Designing a minibinder against a bacterial anaerobic sulfatase-maturating enzyme

This site on the anaerobic sulfatase-maturating enzyme posed a problem of mixed chemistry: methionines and other nonpolar side chains lay among arginines, acids and serine-bearing loops, so a binder had to cover greasy surface while accommodating charges and hydrogen-bonding groups. All structures and binding outcomes here were computed, with no measured affinities behind them.

Target sequence: MTGSQVIDAEEDRHKLVVEYKDALQPADFYHNFKQRGIRSVQLIPYLEFDDRGDLTAASVTAELWGKFLIALFECWVRADISRISIELFDATLQKWCGSENPQPRRDCQACDWHRLCPHARQETPDSVLCAGYQAFYSYSAPHMRVMRDLIKQHRSPMELMTMLR

Starting binder: VIDFESITDLESLRKLLKKVERAAKKNPESEDLQNFLRAVRSQLRSAEEYGYEGMSNFKLIFSLMGGKGVWEEIAKQ

Predicted complex (target, then binder):
């Protein structure tokens, strides 16, 4: 058995914190990290909780988060499929391409998007932004279906960028 | 096995294509290799149009096209 040489290139995934003011300017946020040469991104919403466990006014809201994600997705889907890795978008496409449908938590059983959503099996701090993620999954669904169908046909998902011209 | 993280530009994607072509030629009966060859050719055509840097979702594409046994054969090339 001939062993192959394995050279793992470490991928530097940049964790970018999205504050309220950043979320108001999604295109500027996107073009800024792109201009800095950042190609692999995890988007982290800024959340601050008061003593009662409620979000403070410093936090991104679920509505704003959804709008931010949709606007970023619009930037990405037109120009940067396969060129920039955004963790949420890659994970969402992976779920669209798969067939697993594990049991969601009780709170998520009525959600149309529980199969795509990592929060459907385990509550995390950004579960409070659920309505924002639902808006993103709903908006992106037709684009994700096209990319999935292209992939199943052994075609590059980058062809969606051509279709959107 | 193959270093997916090193496929970060058009030159490295073209090198991958050459390996896939050799594997597919040696295994004409493998539908998985023929399908993967079509996928890599399609990716290269799109990458030549738009540019190709920092490709991380190539791993996703590869895994979805049944790349395990295919990937081992490509690594031999």
């Amino acid at each position: 058995m001939t062993g192959s040489q394995v050279i793992d290139a470490e991928e530097d995934r940049h964790k970018l914190v999205v504050e309220y003011k950043d979320a108001l300017q999604p295109a500027d946020f996107y073009h800024n990290f792109k201009q800095r040469g950042i190609r692999s991104v995890q988007l982290i919403p800024y959340l601050e909780f008061d003593d009662r466990g409620d979000l403070t006014a410093a936090s991104v809201t679920a509505e704003l988060w959804g709008k931010f994600l949709i606007a970023l997705f619009e930037c990405w889907v037109r120009a940067d499929i396969s060129r920039i890795s955004i963790e949420l978008f890659d994970a969402t496409l992976q779920k669209w391409c798969g067939s697993e449908n594990p049991q969601p938590r009780r709170d998520c059983q009525a959600c149309d998007w529980h199969r795509l959503c990592p929060h459907a099996r385990q509550e995390t701090p950004d579960s409070v932004l659920c309505a924002g993620y639902q808006a993103f999954y709903s908006y992106s669904a037709p684009h994700m279906r096209v990319m999935r169908d292209l992939i199943k046909q052994h075609r590059s998902p980058m062809e969606l960028m051509t279709m959107l011209r | 096995v193959i270093d997916f993280e090193s496929i970060t530009d058009l030159e490295s994607l073209r090198k991958l294509l050459k390996k896939v072509e050799r594997a597919a030629k040696k295994n004409p009966e493998s539908e998985d290799l023929q399908n993967f060859l079509r996928a890599v050719r399609s990716q290269l055509r799109s990458a030549e149009e738009y540019g190709y840097e920092g490709m991380s979702n190539f791993k996703l594409i590869f895994s979805l096209m049944g790349g395990k046994g295919v990937w081992e054969e490509i690594a031999k090339q």

Residues numbered above 77 belong to the target, and lower numbers to the binder unless marked otherwise. Initially, the binder's second helix ran along the target from His154 to Arg165, while its third met Gln94, Cys97, Ile151 and Pro157. Each step was compared with the baseline, the best design up to that point.

1. Valine in place of Ser46, in the second helix, was predicted to improve binding. Serine had touched only Met158, whereas valine also reached Glu159 and Thr162, and Ala39 gained a backbone hydrogen bond with His154. A small nonpolar branch probably covered this methionine-centred patch better than a hydroxyl. This design became the baseline.

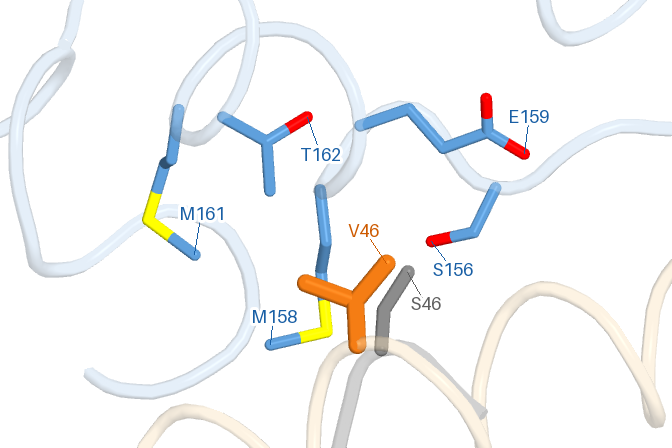
Valine in place of Ser46 near Met158, Glu159 and Thr162, with the old side chain gray, the new one orange and target residues blue. Only one of the repeated predictions is pictured each time, with dashes for its possible hydrogen bonds; the text goes by what most predictions agree on, which may be fewer bonds.

2. Leucine in place of Met55, in the loop between the second and third helices, left predicted affinity essentially unchanged. Methionine had grazed Ser82 and Arg83, and leucine grazed only Arg83, so little seemed at stake. The baseline stayed.

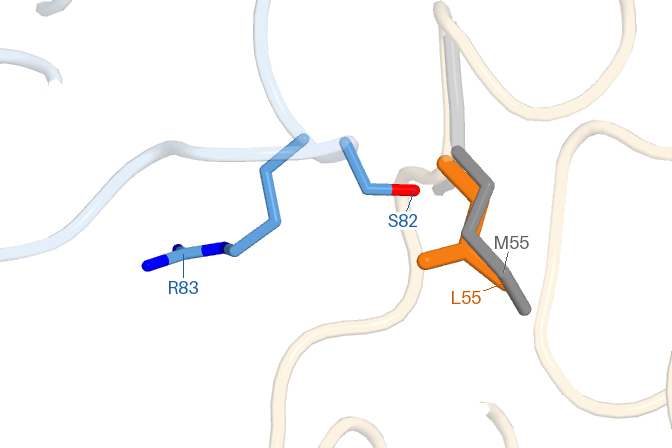
Leucine in place of Met55, beside Ser82 and Arg83.

3. Isoleucine in place of Phe58, in the third helix, was predicted to be harmless, though no gain, and was not kept. Both side chains merely brushed Ser82, suggesting that the aromatic ring contributed little.

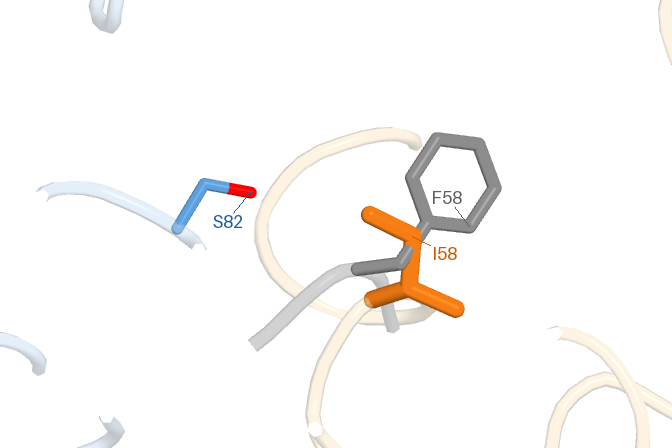
Isoleucine in place of Phe58, next to Ser82.

4. Arginine in place of Glu49, glutamine in place of Ser56 and tyrosine in place of Asn57 were together predicted to impair binding severely. In the second helix, a salt bridge to Arg165 became a meeting of positive charges. In the loop, position 56 lost its hydrogen bonds to the target's Arg39 and Ser82, position 57 lost those to Ser82 and Asp90, and the binder shifted. Repulsion and a loosened loop were both plausible causes.

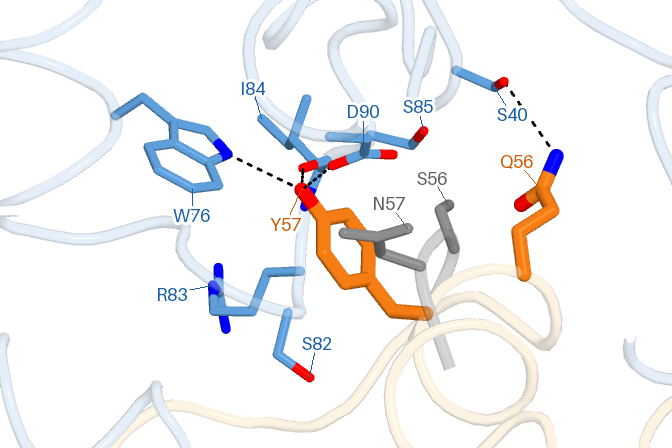
Glutamine in place of Ser56 and tyrosine in place of Asn57, with Ser82, Arg83, Ser85 and Asp90.

5. With tryptophan in place of Arg38, in the second helix, predicted affinity decreased sharply. Arginine had rested against His154, but the variant could not be placed on the target with confidence. The rigid double ring may have fitted poorly, although no reliable contacts were available to show this.

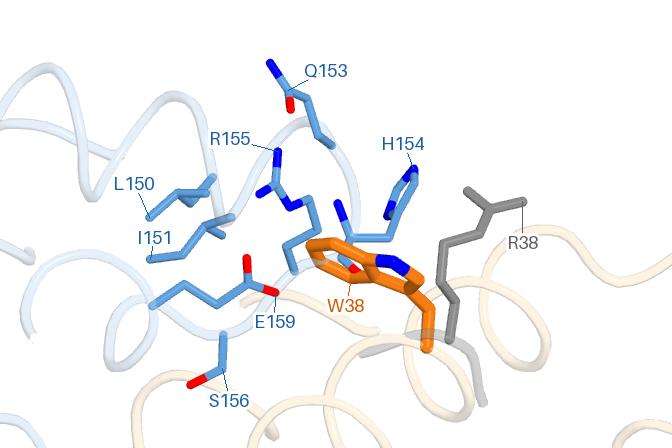
Tryptophan in place of Arg38, laid onto the earlier pose near Gln153, His154 and Arg155.

6. Glutamate in place of Leu60, in the third helix, was predicted to be harmful. Leucine had lain against Asp90 and Gln94. Glutamate kept the Gln94 contact but brought its negative charge close to Asp90, and repulsion was the likely cost.

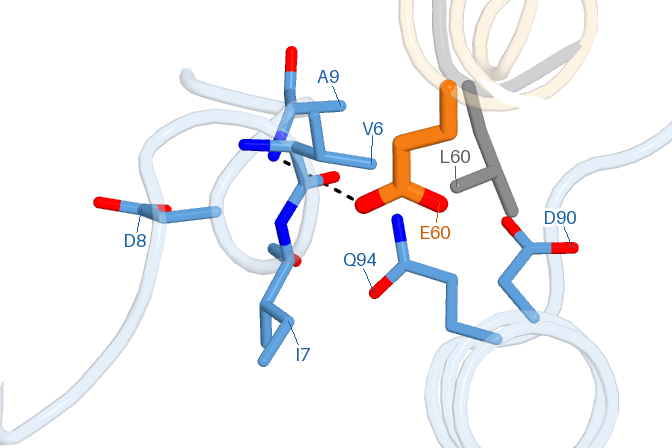
Glutamate in place of Leu60, facing Asp90 and Gln94.

7. Isoleucine in place of Leu64, also in the third helix, was predicted to impair binding. Leucine had touched Leu93, Cys97 and Ile151, while its isomer missed Leu93. Branching nearer the backbone apparently suited this nonpolar patch less well.

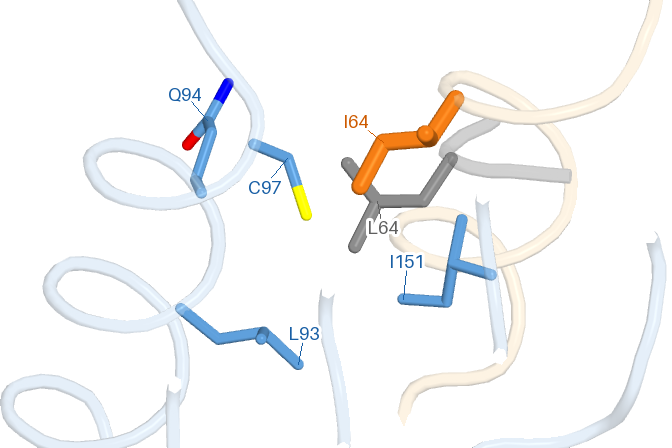
Isoleucine in place of Leu64, among Leu93, Cys97 and Ile151.

8. Glycine in place of Tyr52, leucine in place of Met55 and phenylalanine in place of Leu60 together increased predicted affinity. Glycine gave up tyrosine's contact with Arg83, Leu55 now reached Met158, and Phe60 kept leucine's partners, Asp90 and Gln94. Ser56 and Phe58 gained backbone hydrogen bonds with Arg83 and Ser82, respectively. The loop may have settled more closely, but no single replacement could be credited, and Leu55 alone had been neutral. All three entered the baseline.

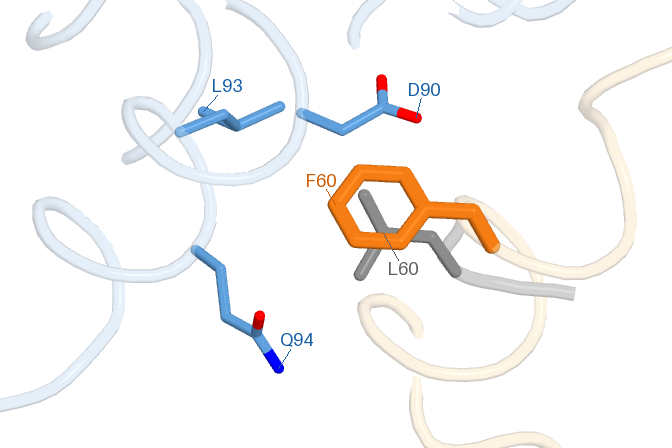
Phenylalanine in place of Leu60, with Asp90, Leu93 and Gln94.

9. Histidine in place of Tyr50, tyrosine in place of Phe58 and lysine in place of Ile61 were predicted to be very harmful as a set. His50, in the second helix, hydrogen-bonded to Arg83, Thr162 and Arg165, and Lys61, in the third, traded contact with Pro157 for a salt bridge to Asp90. However, positions 57 and 58 lost their backbone bonds to Ser82, and Leu55 left Met158. The new polar contacts apparently could not make up for these losses.

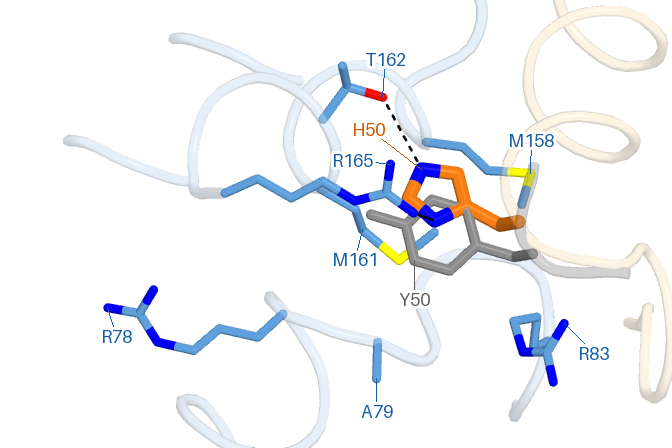
Histidine in place of Tyr50, near Arg83, Met161, Thr162 and Arg165.

10. Phenylalanine in place of Gly52 caused a large decrease in predicted affinity. Glycine had made no lasting contact, whereas the ring lay against Arg83 and Met158. Meanwhile Leu55 lost Met158, and the hydrogen bonds from Ser56 to Arg83 and Gln43 to Ser156 disappeared. Bulk here probably disturbed the loop, as tyrosine may have done earlier.

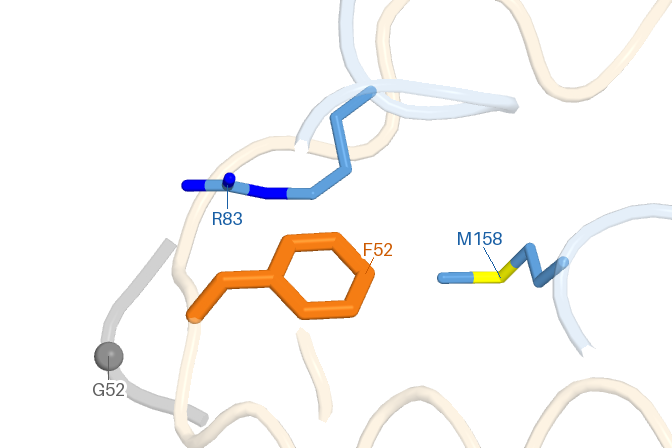
Phenylalanine in place of Gly52, with Arg83 and Met158.

11. Asparagine in place of Arg38, histidine in place of Arg45 and asparagine in place of Phe60 were jointly predicted to be harmless, without displacing the baseline. Contact with His154 faded at position 38, the salt bridge from position 45 to Glu159 vanished, and Asn60 only skimmed Ser85 and Asp90. Leu64 gained Gln94, but the contacts did not clearly explain this tolerance.

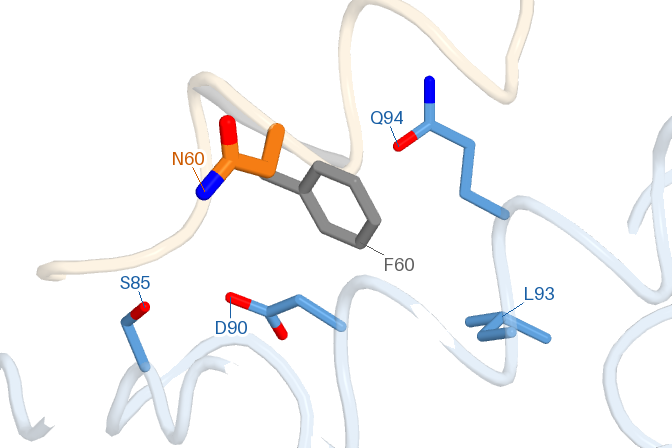
Asparagine in place of Phe60, near Ser85, Asp90 and Gln94.

12. Histidine in place of Gln43, tyrosine in place of Glu49 and tyrosine in place of Asn57 were predicted to impair binding greatly. His43 kept a hydrogen bond to Ser156 but not Ser82, and Tyr49 offered Arg165 a hydrogen bond instead of a salt bridge. Tyr57 still bonded to Asp90 but lost the backbone link to Ser82, while Leu55 and Ser56 also lost contacts. As in step 4, positions 49 and 57 changed together, so their effects could not be separated.

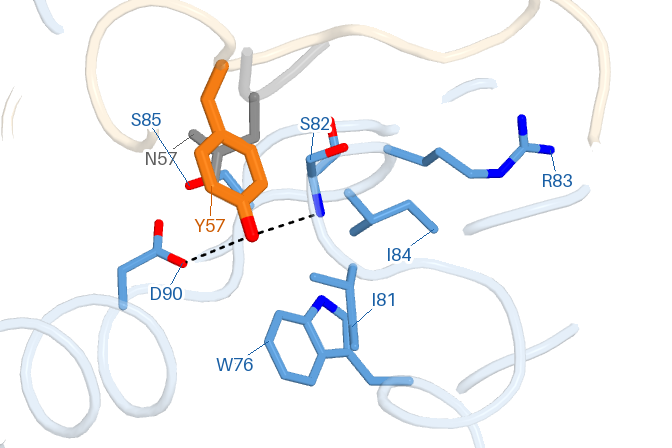
Tyrosine in place of Asn57, alongside Ser82, Ile84, Ser85 and Asp90.

13. With lysine in place of Leu55, predicted affinity decreased. Leucine had covered Met158, whereas lysine only grazed the target's Arg39 and Arg83, and Ser56 lost its hold on both. A positive charge was probably unwelcome near these arginines, where uncharged methionine and leucine had been tolerated.

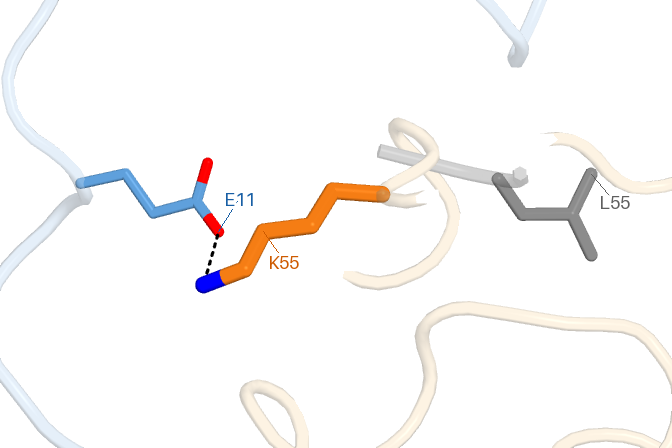
Lysine in place of Leu55, with the old binder laid onto the new pose and the target's Glu11 shown.

14. Tyrosine in place of Asn35, threonine in place of Ser42 and leucine in place of Phe60 were predicted to be strongly harmful, leaving no dependable pose. In the second helix, Asn35 had hydrogen-bonded to His154, and Ser42 to Glu159 and the Ser156 backbone. Leucine had served at position 60 before, so suspicion fell more on the other two replacements.

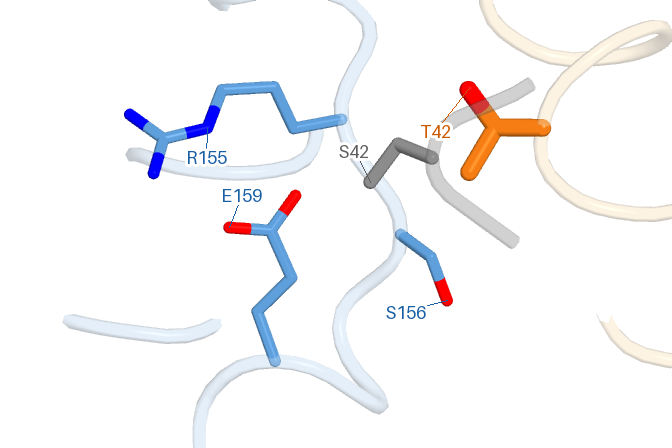
Threonine in place of Ser42, by Arg155, Ser156 and Glu159.

15. Tyrosine in place of Val46, phenylalanine in place of Tyr50 and glutamine in place of Glu53 were predicted to impair binding. Tyr46 hydrogen-bonded to Glu159, but Ser42 and Arg45 lost their bonds to that residue. Phe50 touched more of the target yet lacked the hydroxyl to bond with the Met161 backbone. In the loop, Gln53 forfeited salt bridges to the target's Arg39 and Arg83. Wider packing seemingly failed to repay these polar losses.

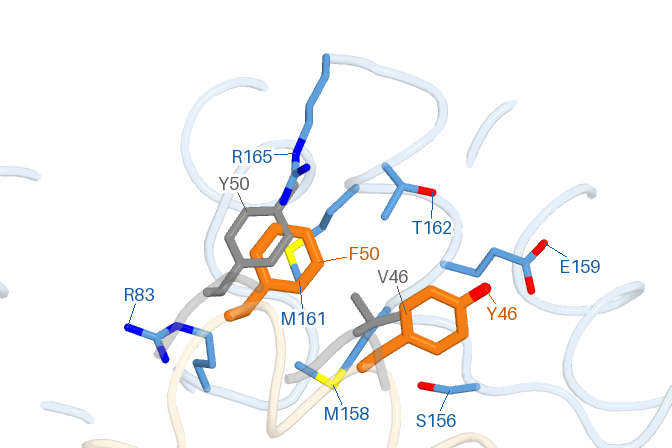
Tyrosine in place of Val46 and phenylalanine in place of Tyr50, with Met158, Glu159, Met161 and Arg165.

16. Isoleucine in place of Gln43, in the second helix, made no appreciable difference to predicted affinity and was not kept. It still touched Ser156 but gave up hydrogen bonds to Ser82 and Ser156, along with contact with Met158. New bonds from Glu53 and Ser56 to the target's Ser82–Arg83 backbone may have compensated.

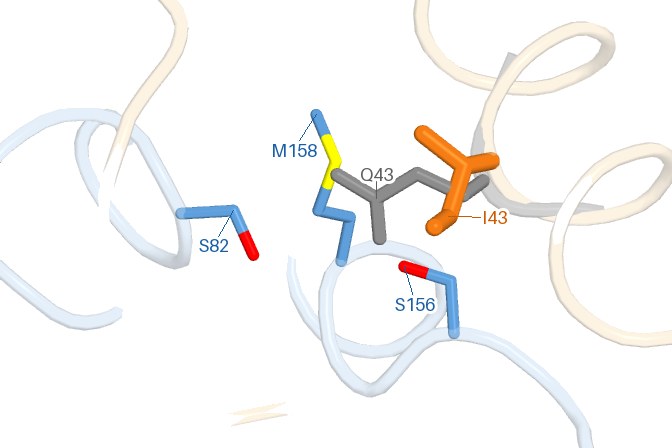
Isoleucine in place of Gln43, near Ser82, Ser156 and Met158.

17. Glutamate in place of Gln43, leucine in place of Arg45 and alanine in place of Phe58 lowered predicted affinity steeply, and no trustworthy pose emerged. Each position had tolerated a different replacement. Adding an acid while removing the arginine paired with Glu159 may have made the helix too negative, but this remained conjecture.

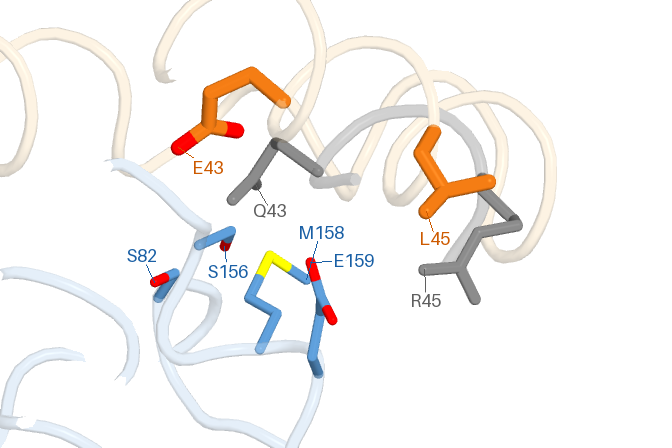
Glutamate in place of Gln43 and leucine in place of Arg45, with Ser82, Ser156 and Glu159.

The best design was that of step 8, carrying Val46, Gly52, Leu55 and Phe60. It was predicted to bind far better than the start, with a confidently modelled interface.

Final binder: VIDFESITDLESLRKLLKKVERAAKKNPESEDLQNFLRAVRSQLRVAEEYGGEGLSNFKFIFSLMGGKGVWEEIAKQ

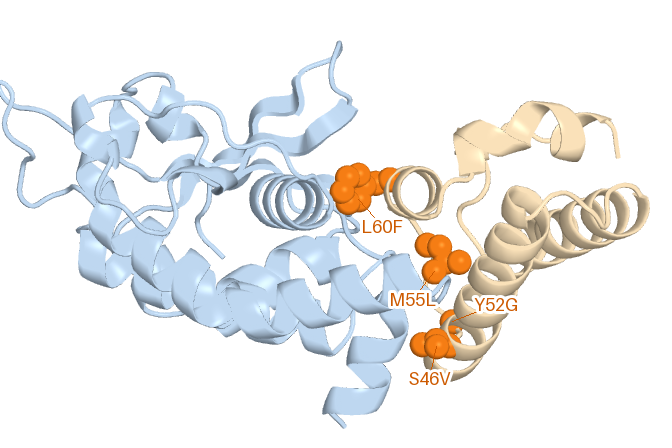
The final complex, with the target pale blue, the binder pale orange and side chains differing from the start as orange spheres.

For this target, the predictions favored compact nonpolar side chains at Met158, namely Val46 and Leu55, and leucine at position 64 against Leu93, Cys97 and Ile151. They favored glycine at position 52, within a loop whose backbone, from positions 56 to 58, bonded to Ser82 and Arg83. On the weaker evidence of combined replacements, they also favored keeping Asn35, Ser42, Tyr50 and Asn57 for hydrogen bonds, Ile61 against Pro157, and the acids Glu49 and Glu53 opposite the target's arginines. Positions 43, 45, 58 and 60 allowed some variation. The things to avoid were tryptophan at 38, a bulky ring at 52, isoleucine at 64, and like charges near the target's own: an acid at 60, lysine at 55 and probably arginine at 49.